The target was a DUF2383 domain-containing protein from Cyclobacterium. The site was mainly a helical surface near its C-terminus, and the binder was a 78-residue minibinder that lay against it with two helices. All structures and binding effects described here were computed, and none was measured.

Target sequence: MMNIEDNKLIQQIGEILEKNKDAEKGYNTAAENADDPELKELFLKRSNERKDFNIRLKREVDSNYGELSKEGTYKEALRRTWMDAKSFVAGKDDLFLLENVIRGETAALEEYEELMKAKHLPIMLSQIIQNHLIKIRTDIIQIKSMKQKLEK

Starting binder: NKKKKDDDDDEEILEELKDLLIFIVATFLKQLIKALIIKEENGDDDDADEKIEKIIKYAYESFKRILKNMLEIMKKLQ

Binder helix 1 ran along the target from Lys152 to Ile123, while helix 2 returned from Ile123 toward Gln142. Residues numbered above 78 belong to the target, and the rest to the binder unless stated otherwise. Each round altered the working design, the best binder up to that point, and was compared with it.

## Round 1

In Q31Y+K54R, Gln31 on helix 1 had hydrogen-bonded to target Gln127 and Gln130, while Lys54 on helix 2 had no stable partner. The pair was predicted to diminish binding and was dropped. The binder adopted a different pose, with Tyr31 against Phe88 and hydrogen-bonded to the backbone of Phe88 and Gly91; Arg54 found no lasting contact. A bulky ring may have fitted poorly among the glutamines.

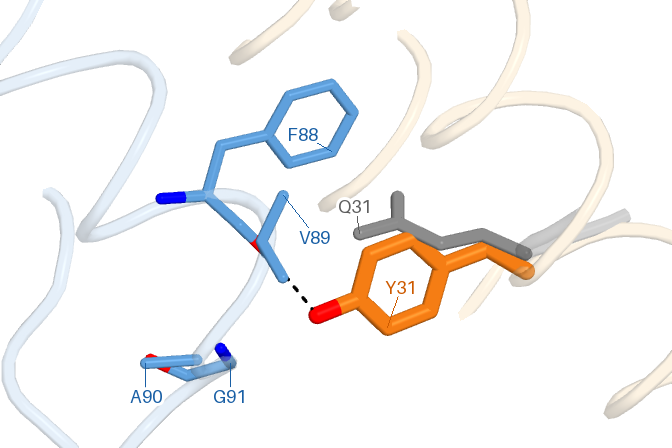
Q31Y near target Phe88 and Gly91, with the old binder laid onto the new pose (old side chain gray, new orange, target residues blue). Each close-up shows one of several predicted models, with close polar atoms joined by dashes; the discussion ignores those that don't recur across predictions.

## Round 2

K51G+I73V changed two helix 2 residues: Lys51, which made no consistent target contact, and Ile73, which rested on Gln142. The calculation strongly disfavored the pair, and it was discarded. No reliable complex emerged. Glycine may have destabilized the helix, or the shorter valine may have packed less well.

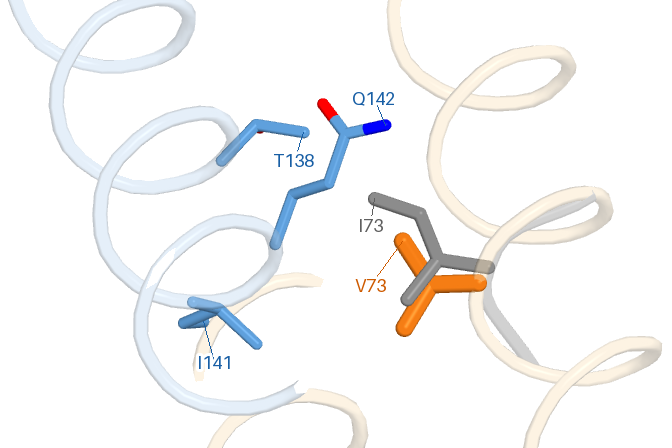
I73V near target Thr138, Ile141 and Gln142, overlaid on the earlier pose.

## Round 3

I13L+I55L replaced Ile13, which lay against target Lys144 and Gln148, and Ile55, which touched Ile123, Met124 and Gln127. Predicted binding diminished sharply, so neither was kept. Leu13 moved onto Ile141, and Leu55 retained its packing but lost a backbone hydrogen bond to Gln127. Binder Glu16 also lost its salt bridge to Lys144. Despite new contacts elsewhere, the altered branching seemed to disturb the fit.

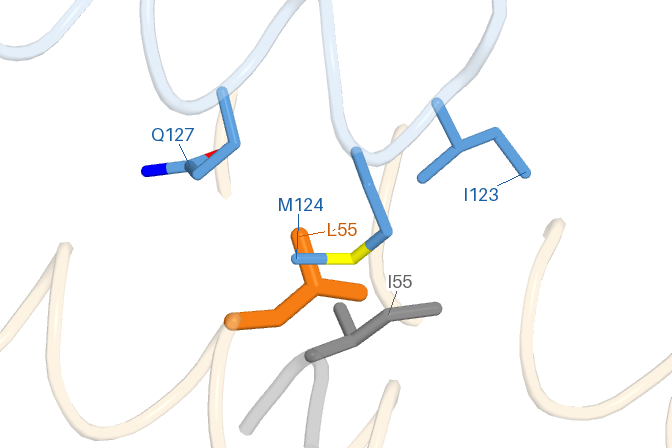
I55L with target Ile123, Met124 and Gln127.

## Round 4

K2R+D6I altered two residues at the start of helix 1, both touching target Lys152. Predicted binding was essentially unchanged, and the working design stayed. Neither new residue held a contact, and Ile55 left Met124, suggesting that the Lys152 end contributed little.

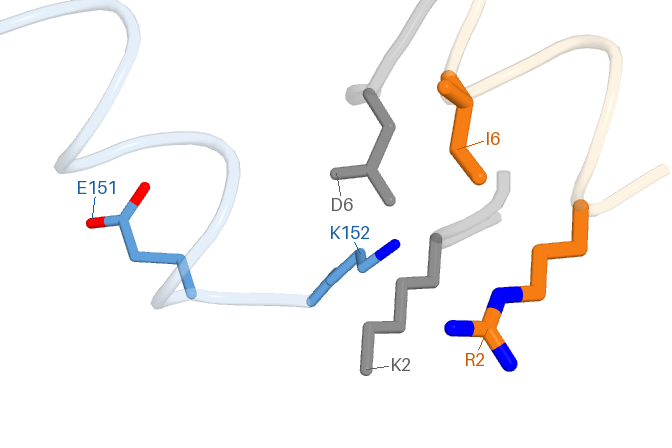
K2R+D6I near target Glu151 and Lys152.

## Round 5

In I38T+L77F, Ile38 had packed against target Ile123, and Leu77 had only grazed Ser145. The calculation was indifferent to the pair, which was not adopted. Thr38 and Phe77 kept the same contacts, consistent with tolerant positions at the edge of the interface.

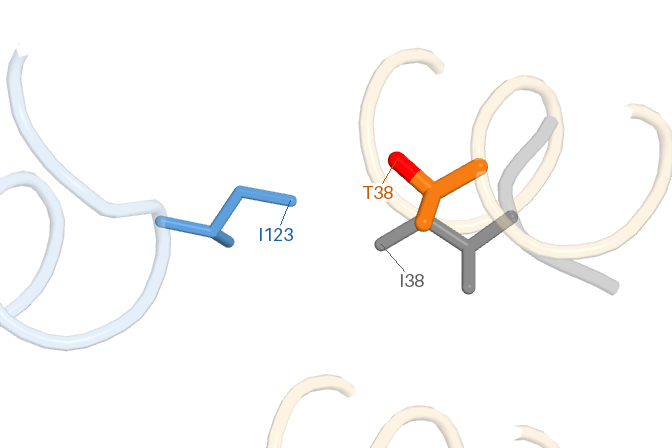
I38T beside target Ile123.

## Round 6

D9E+K64E lengthened Asp9, which lay on target Gln148, and reversed the charge of Lys64, which had no regular partner. The pair was predicted to diminish binding greatly and was set aside. The binder could not be placed with confidence. Glutamate may have brought its charge closer to target Glu151, although K64E also made the binder more acidic.

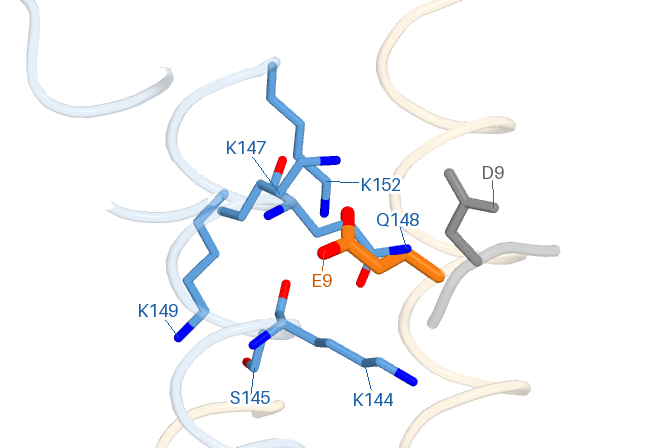
D9E near target Lys144, Gln148 and Lys152, overlaid on the earlier pose.

## Round 7

D19E+S62G changed Asp19, in marginal contact with target Arg137, and Ser62, which hydrogen-bonded to Asn131. This variant was heavily disfavored by the calculation and rejected. Its placement was uncertain. Glycine removes the hydroxyl and tends to loosen helices, making S62G the likelier cause.

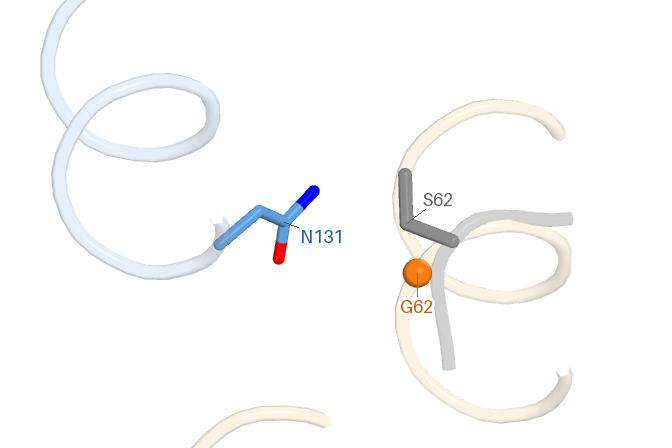
S62G beside target Asn131, overlaid on the earlier pose.

## Round 8

L20M+Q31T replaced Leu20, seated against target Arg137, Thr138 and Ile141, and Gln31, the partner of Gln127 and Gln130. Binding was predicted to diminish steeply, and both were dropped. No dependable pose was found. Flexible methionine may have packed less firmly, and threonine was probably too short for the glutamine's hydrogen bonds.

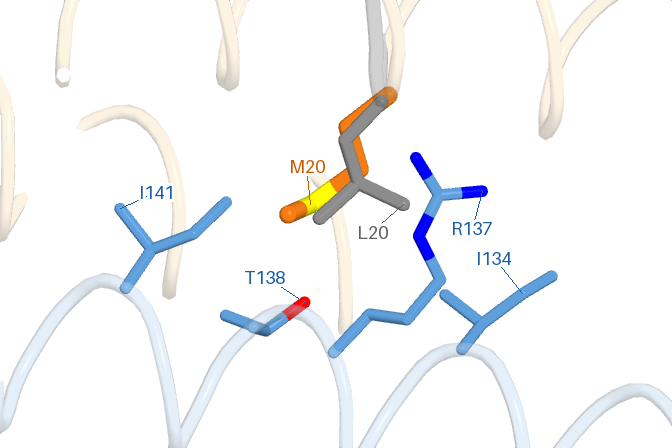
L20M near target Ile134, Arg137, Thr138 and Ile141, overlaid on the earlier pose.

## Round 9

In F23V+Q31K, Phe23 had covered target Leu133 and Ile134, and Gln31 had bridged the two target glutamines. The calculation disfavored the pair by a wide margin, leaving the working design in place. The complex was poorly defined. Valine covers less surface, and lysine, unlike an amide, cannot both donate and accept hydrogen bonds; either could have mattered.

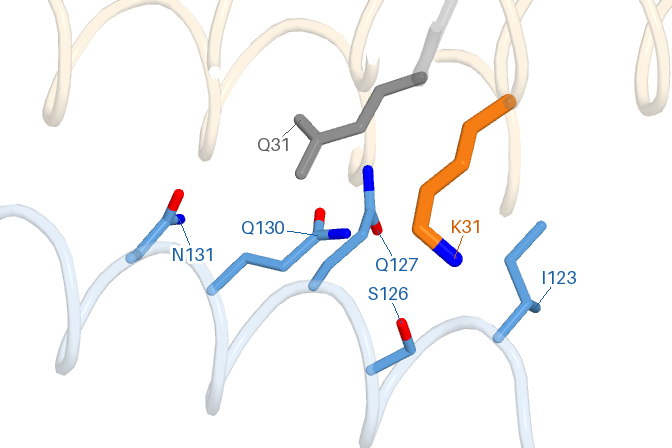
Q31K near target Gln127, Gln130 and Asn131, overlaid on the earlier pose.

## Round 10

D9Y+L20F put aromatic rings in place of Asp9, on target Gln148, and Leu20, on Arg137, Thr138 and Ile141. The pair was predicted to diminish binding and was not kept. Both rings retained those contacts, Phe20 added Ile134, and Gln31 gained a hydrogen bond to Asn131. However, Phe23 left Leu133 and Ile55 no longer packed on Gln127, so the added bulk may have displaced other side chains.

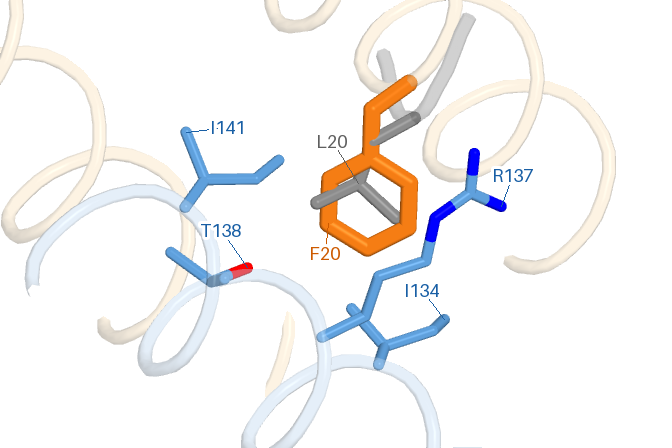
L20F with target Ile134, Arg137, Thr138 and Ile141.

## Round 11

F23Y+Y58E altered Phe23, on target Leu133 and Ile134, and Tyr58, which spanned Met124, Gln127, Ile128 and Asn131. Predicted binding was greatly diminished, and the variant was discarded. It had no trustworthy placement. Exchanging the broad Tyr58 ring for a charge on a partly nonpolar patch was probably the more disruptive change.

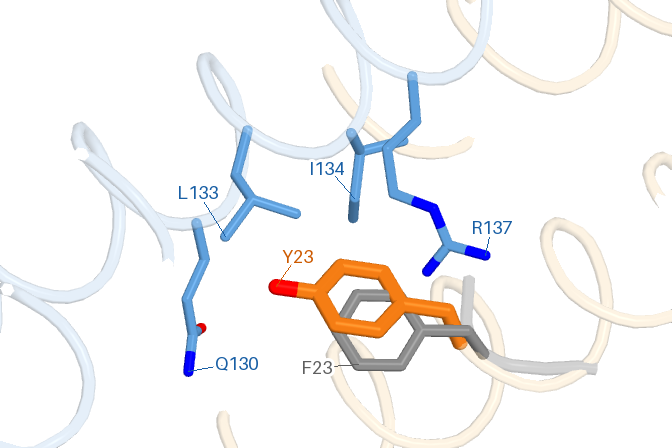
F23Y near target Leu133, Ile134 and Arg137, overlaid on the earlier pose.

## Round 12

D10N+K76S changed Asp10, which brushed target Gln148 and Lys152, and Lys76, which brushed Lys149. The pair was predicted to boost binding and entered the working design. Asn10 hydrogen-bonded to Gln148, and Ser76 to Ser145. Gln31 also gained a bond to Asn131, and Ile73 reached Ile141. Neutral polar groups may have suited this end better, with K76S also removing a positive charge near Lys149.

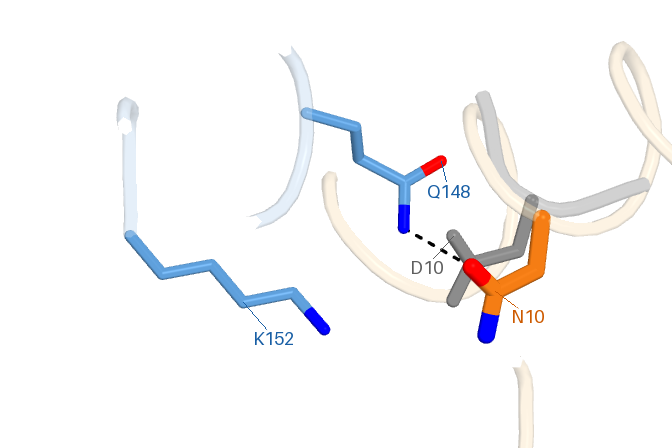
D10N with target Gln148 and Lys152.

## Round 13

T27N+I55T replaced Thr27, against target Gln130 and Ile134, and Ile55, against Ile123 and Met124. The calculation strongly disfavored these substitutions, and they were dropped. The binding mode was unresolved. Both removed nonpolar surface facing hydrophobic target residues, a plausible cause.

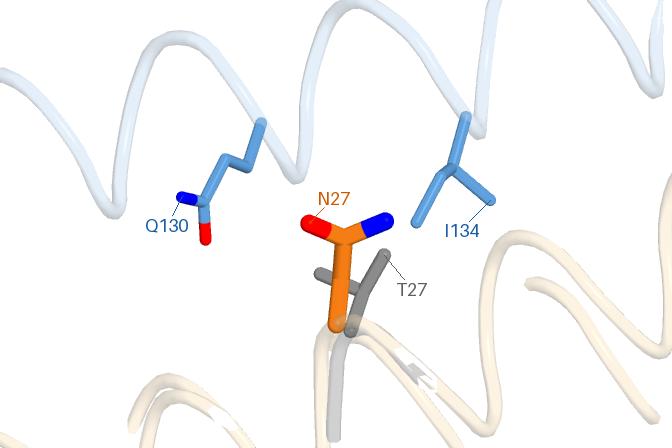
T27N near target Gln130 and Ile134, overlaid on the earlier pose.

## Round 14

In N10K+F23E, Asn10 had hydrogen-bonded to target Gln148, and Phe23 had lain on Leu133 and Ile134. Predicted binding remained about level, so the working design stood. Lys10 made no lasting contact, but Glu23 formed a salt bridge with Arg137 and binder Phe63 reached Asn131. The gains may have offset the losses; neither original side chain appeared indispensable.

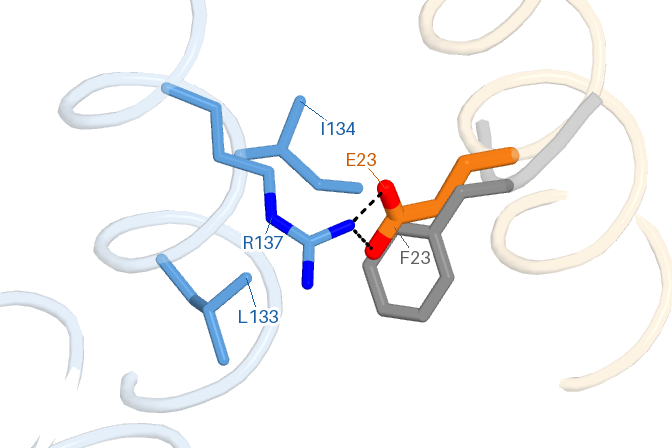
F23E with target Leu133, Ile134 and Arg137.

## Round 15

D9E+F63Y changed Asp9, which touched target Gln148 and sat near the like charge of Glu151, and Phe63, which lacked a steady partner. Binding was predicted to diminish severely, and the pair was rejected. No credible pose resulted. Sharing D9E with round 6 pointed toward repulsion from Glu151, although the substitution was never tested alone.

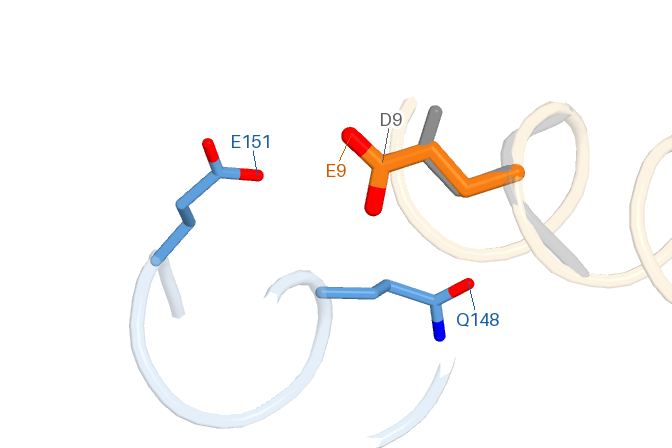
D9E near target Gln148 and Glu151, overlaid on the earlier pose.

## Round 16

E16R+I55L replaced Glu16, which touched target Ile141 and formed a salt bridge with Lys144, and Ile55, on Ile123 and Met124. The pair was strongly disfavored by the calculation and not retained. Arg16 put a positive charge beside Lys144, and Phe23, Gln31 and Ile73 lost contacts. Leu55 kept its own, so charge reversal was the clearer explanation, though I55L had also featured in the large predicted loss of round 3.

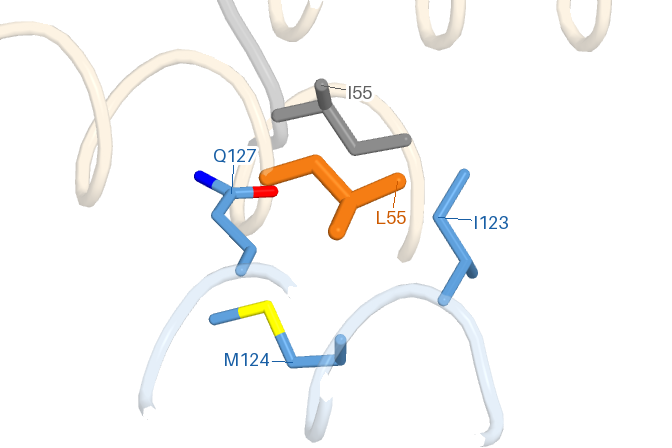
I55L with target Ile123, Met124 and Gln127.

## Round 17

Y58S+A59T changed Tyr58, then against target Gln127, Ile128 and Asn131, and Ala59, which skimmed Gln127. Predicted binding diminished drastically, and both were discarded. The binder's position was left uncertain. As in round 11, losing the ring probably removed important packing, though threonine may also have crowded position 59.

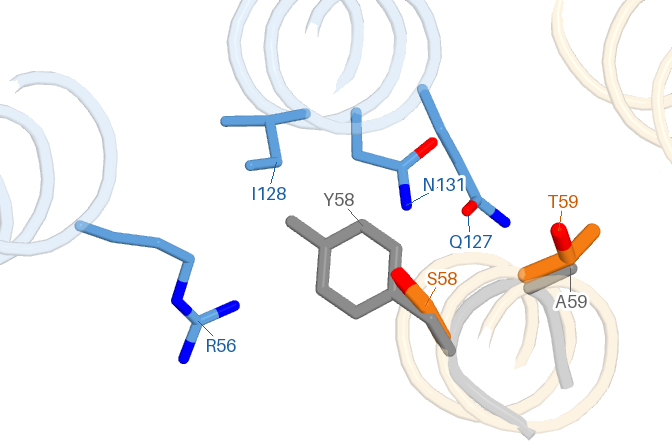
Y58S+A59T near target Arg56, Gln127, Ile128 and Asn131, overlaid on the earlier pose.

## Round 18

L20I+F23L replaced Leu20, on target Arg137, Thr138 and Ile141, and Phe23, on Leu133 and Ile134. The calculation heavily disfavored the pair, which was set aside. The binder shifted, neither new residue held a contact, and the Glu16 salt bridge and some Thr27 and Ile38 packing disappeared. Hydrophobicity alone seemed insufficient; since position 23 had accepted glutamate, the shape of Leu20 was the likelier issue.

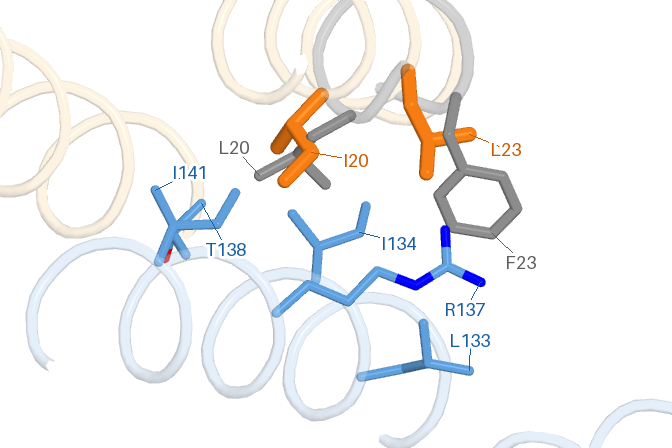
L20I+F23L near target Leu133, Ile134, Arg137, Thr138 and Ile141.

## Round 19

K54R+N69S altered Lys54, which lightly touched target Met124, and Asn69, which lightly touched Lys135 and Thr138. The calculation favored the pair, and it became the working design. Arg54 packed against Met124 and formed a salt bridge with target Glu60, while Ser69 only grazed Thr138 and Ile38 left Ile123. Arginine's reach probably helped, but apparently only in a suitable pose, since it had found no partner alongside Q31Y in round 1.

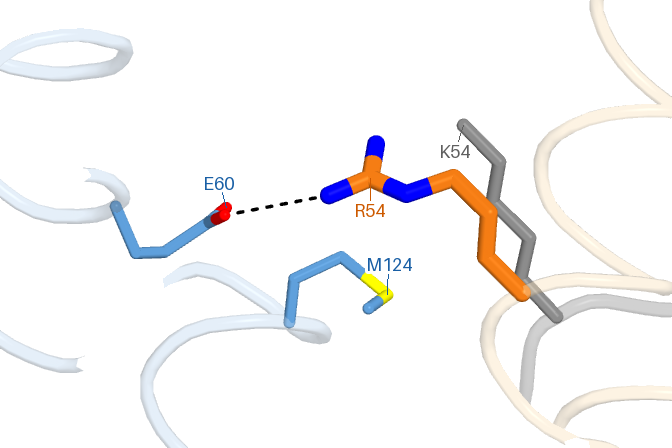
K54R with target Glu60 and Met124.

## Final design

The best design carried D10N+K54R+N69S+K76S. It was predicted to bind far better than the starting binder, with a confidently modelled interface. The hydrogen bonds from Asn10 and Ser76 were not among its steady contacts, leaving their role uncertain.

Final binder: NKKKKDDDDNEEILEELKDLLIFIVATFLKQLIKALIIKEENGDDDDADEKIERIIKYAYESFKRILKSMLEIMKSLQ

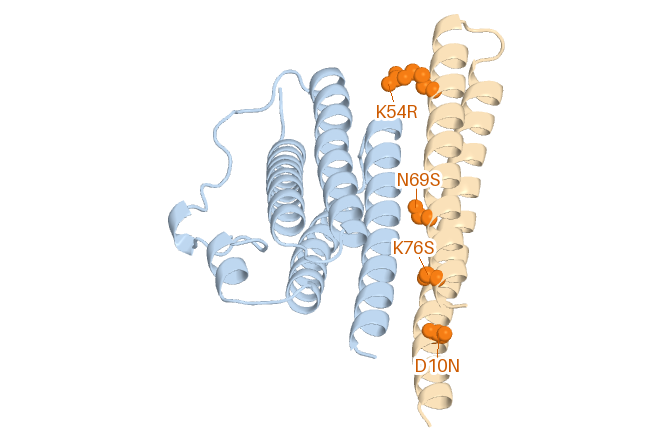
The final complex, with the target pale blue, the binder pale orange and side chains that differ from the start as orange spheres.

## What the predictions favored

The predictions favored well-fitted nonpolar packing along target Ile134, Thr138 and Ile141. Binder Ile13, Leu17, Leu20, Ile24, Ile66 and Ile73 supplied much of it, helped by the methyl-bearing Thr27. Nearer Met124 and Ile128, the favored designs kept isoleucine at 55 and an aromatic ring at 58.

Target Gln127, Gln130 and Asn131 were best met by neutral hydrogen-bonding groups, an amide at 31 and a small hydroxyl at 62. Complementary charges flanked these contacts, with Glu16 facing Lys144 and Arg54 facing target Glu60. Position 23 accepted either a ring against Ile134 or an acid toward Arg137, and positions 2, 6, 38 and 77 appeared tolerant.

The calculations argued against reshaping Leu20 or Ile55, replacing Gln31 or Tyr58, introducing glycine into helix 2, and placing a positive charge at 16 or glutamate at 9. Because substitutions always came in pairs, each of these preferences remained an inference.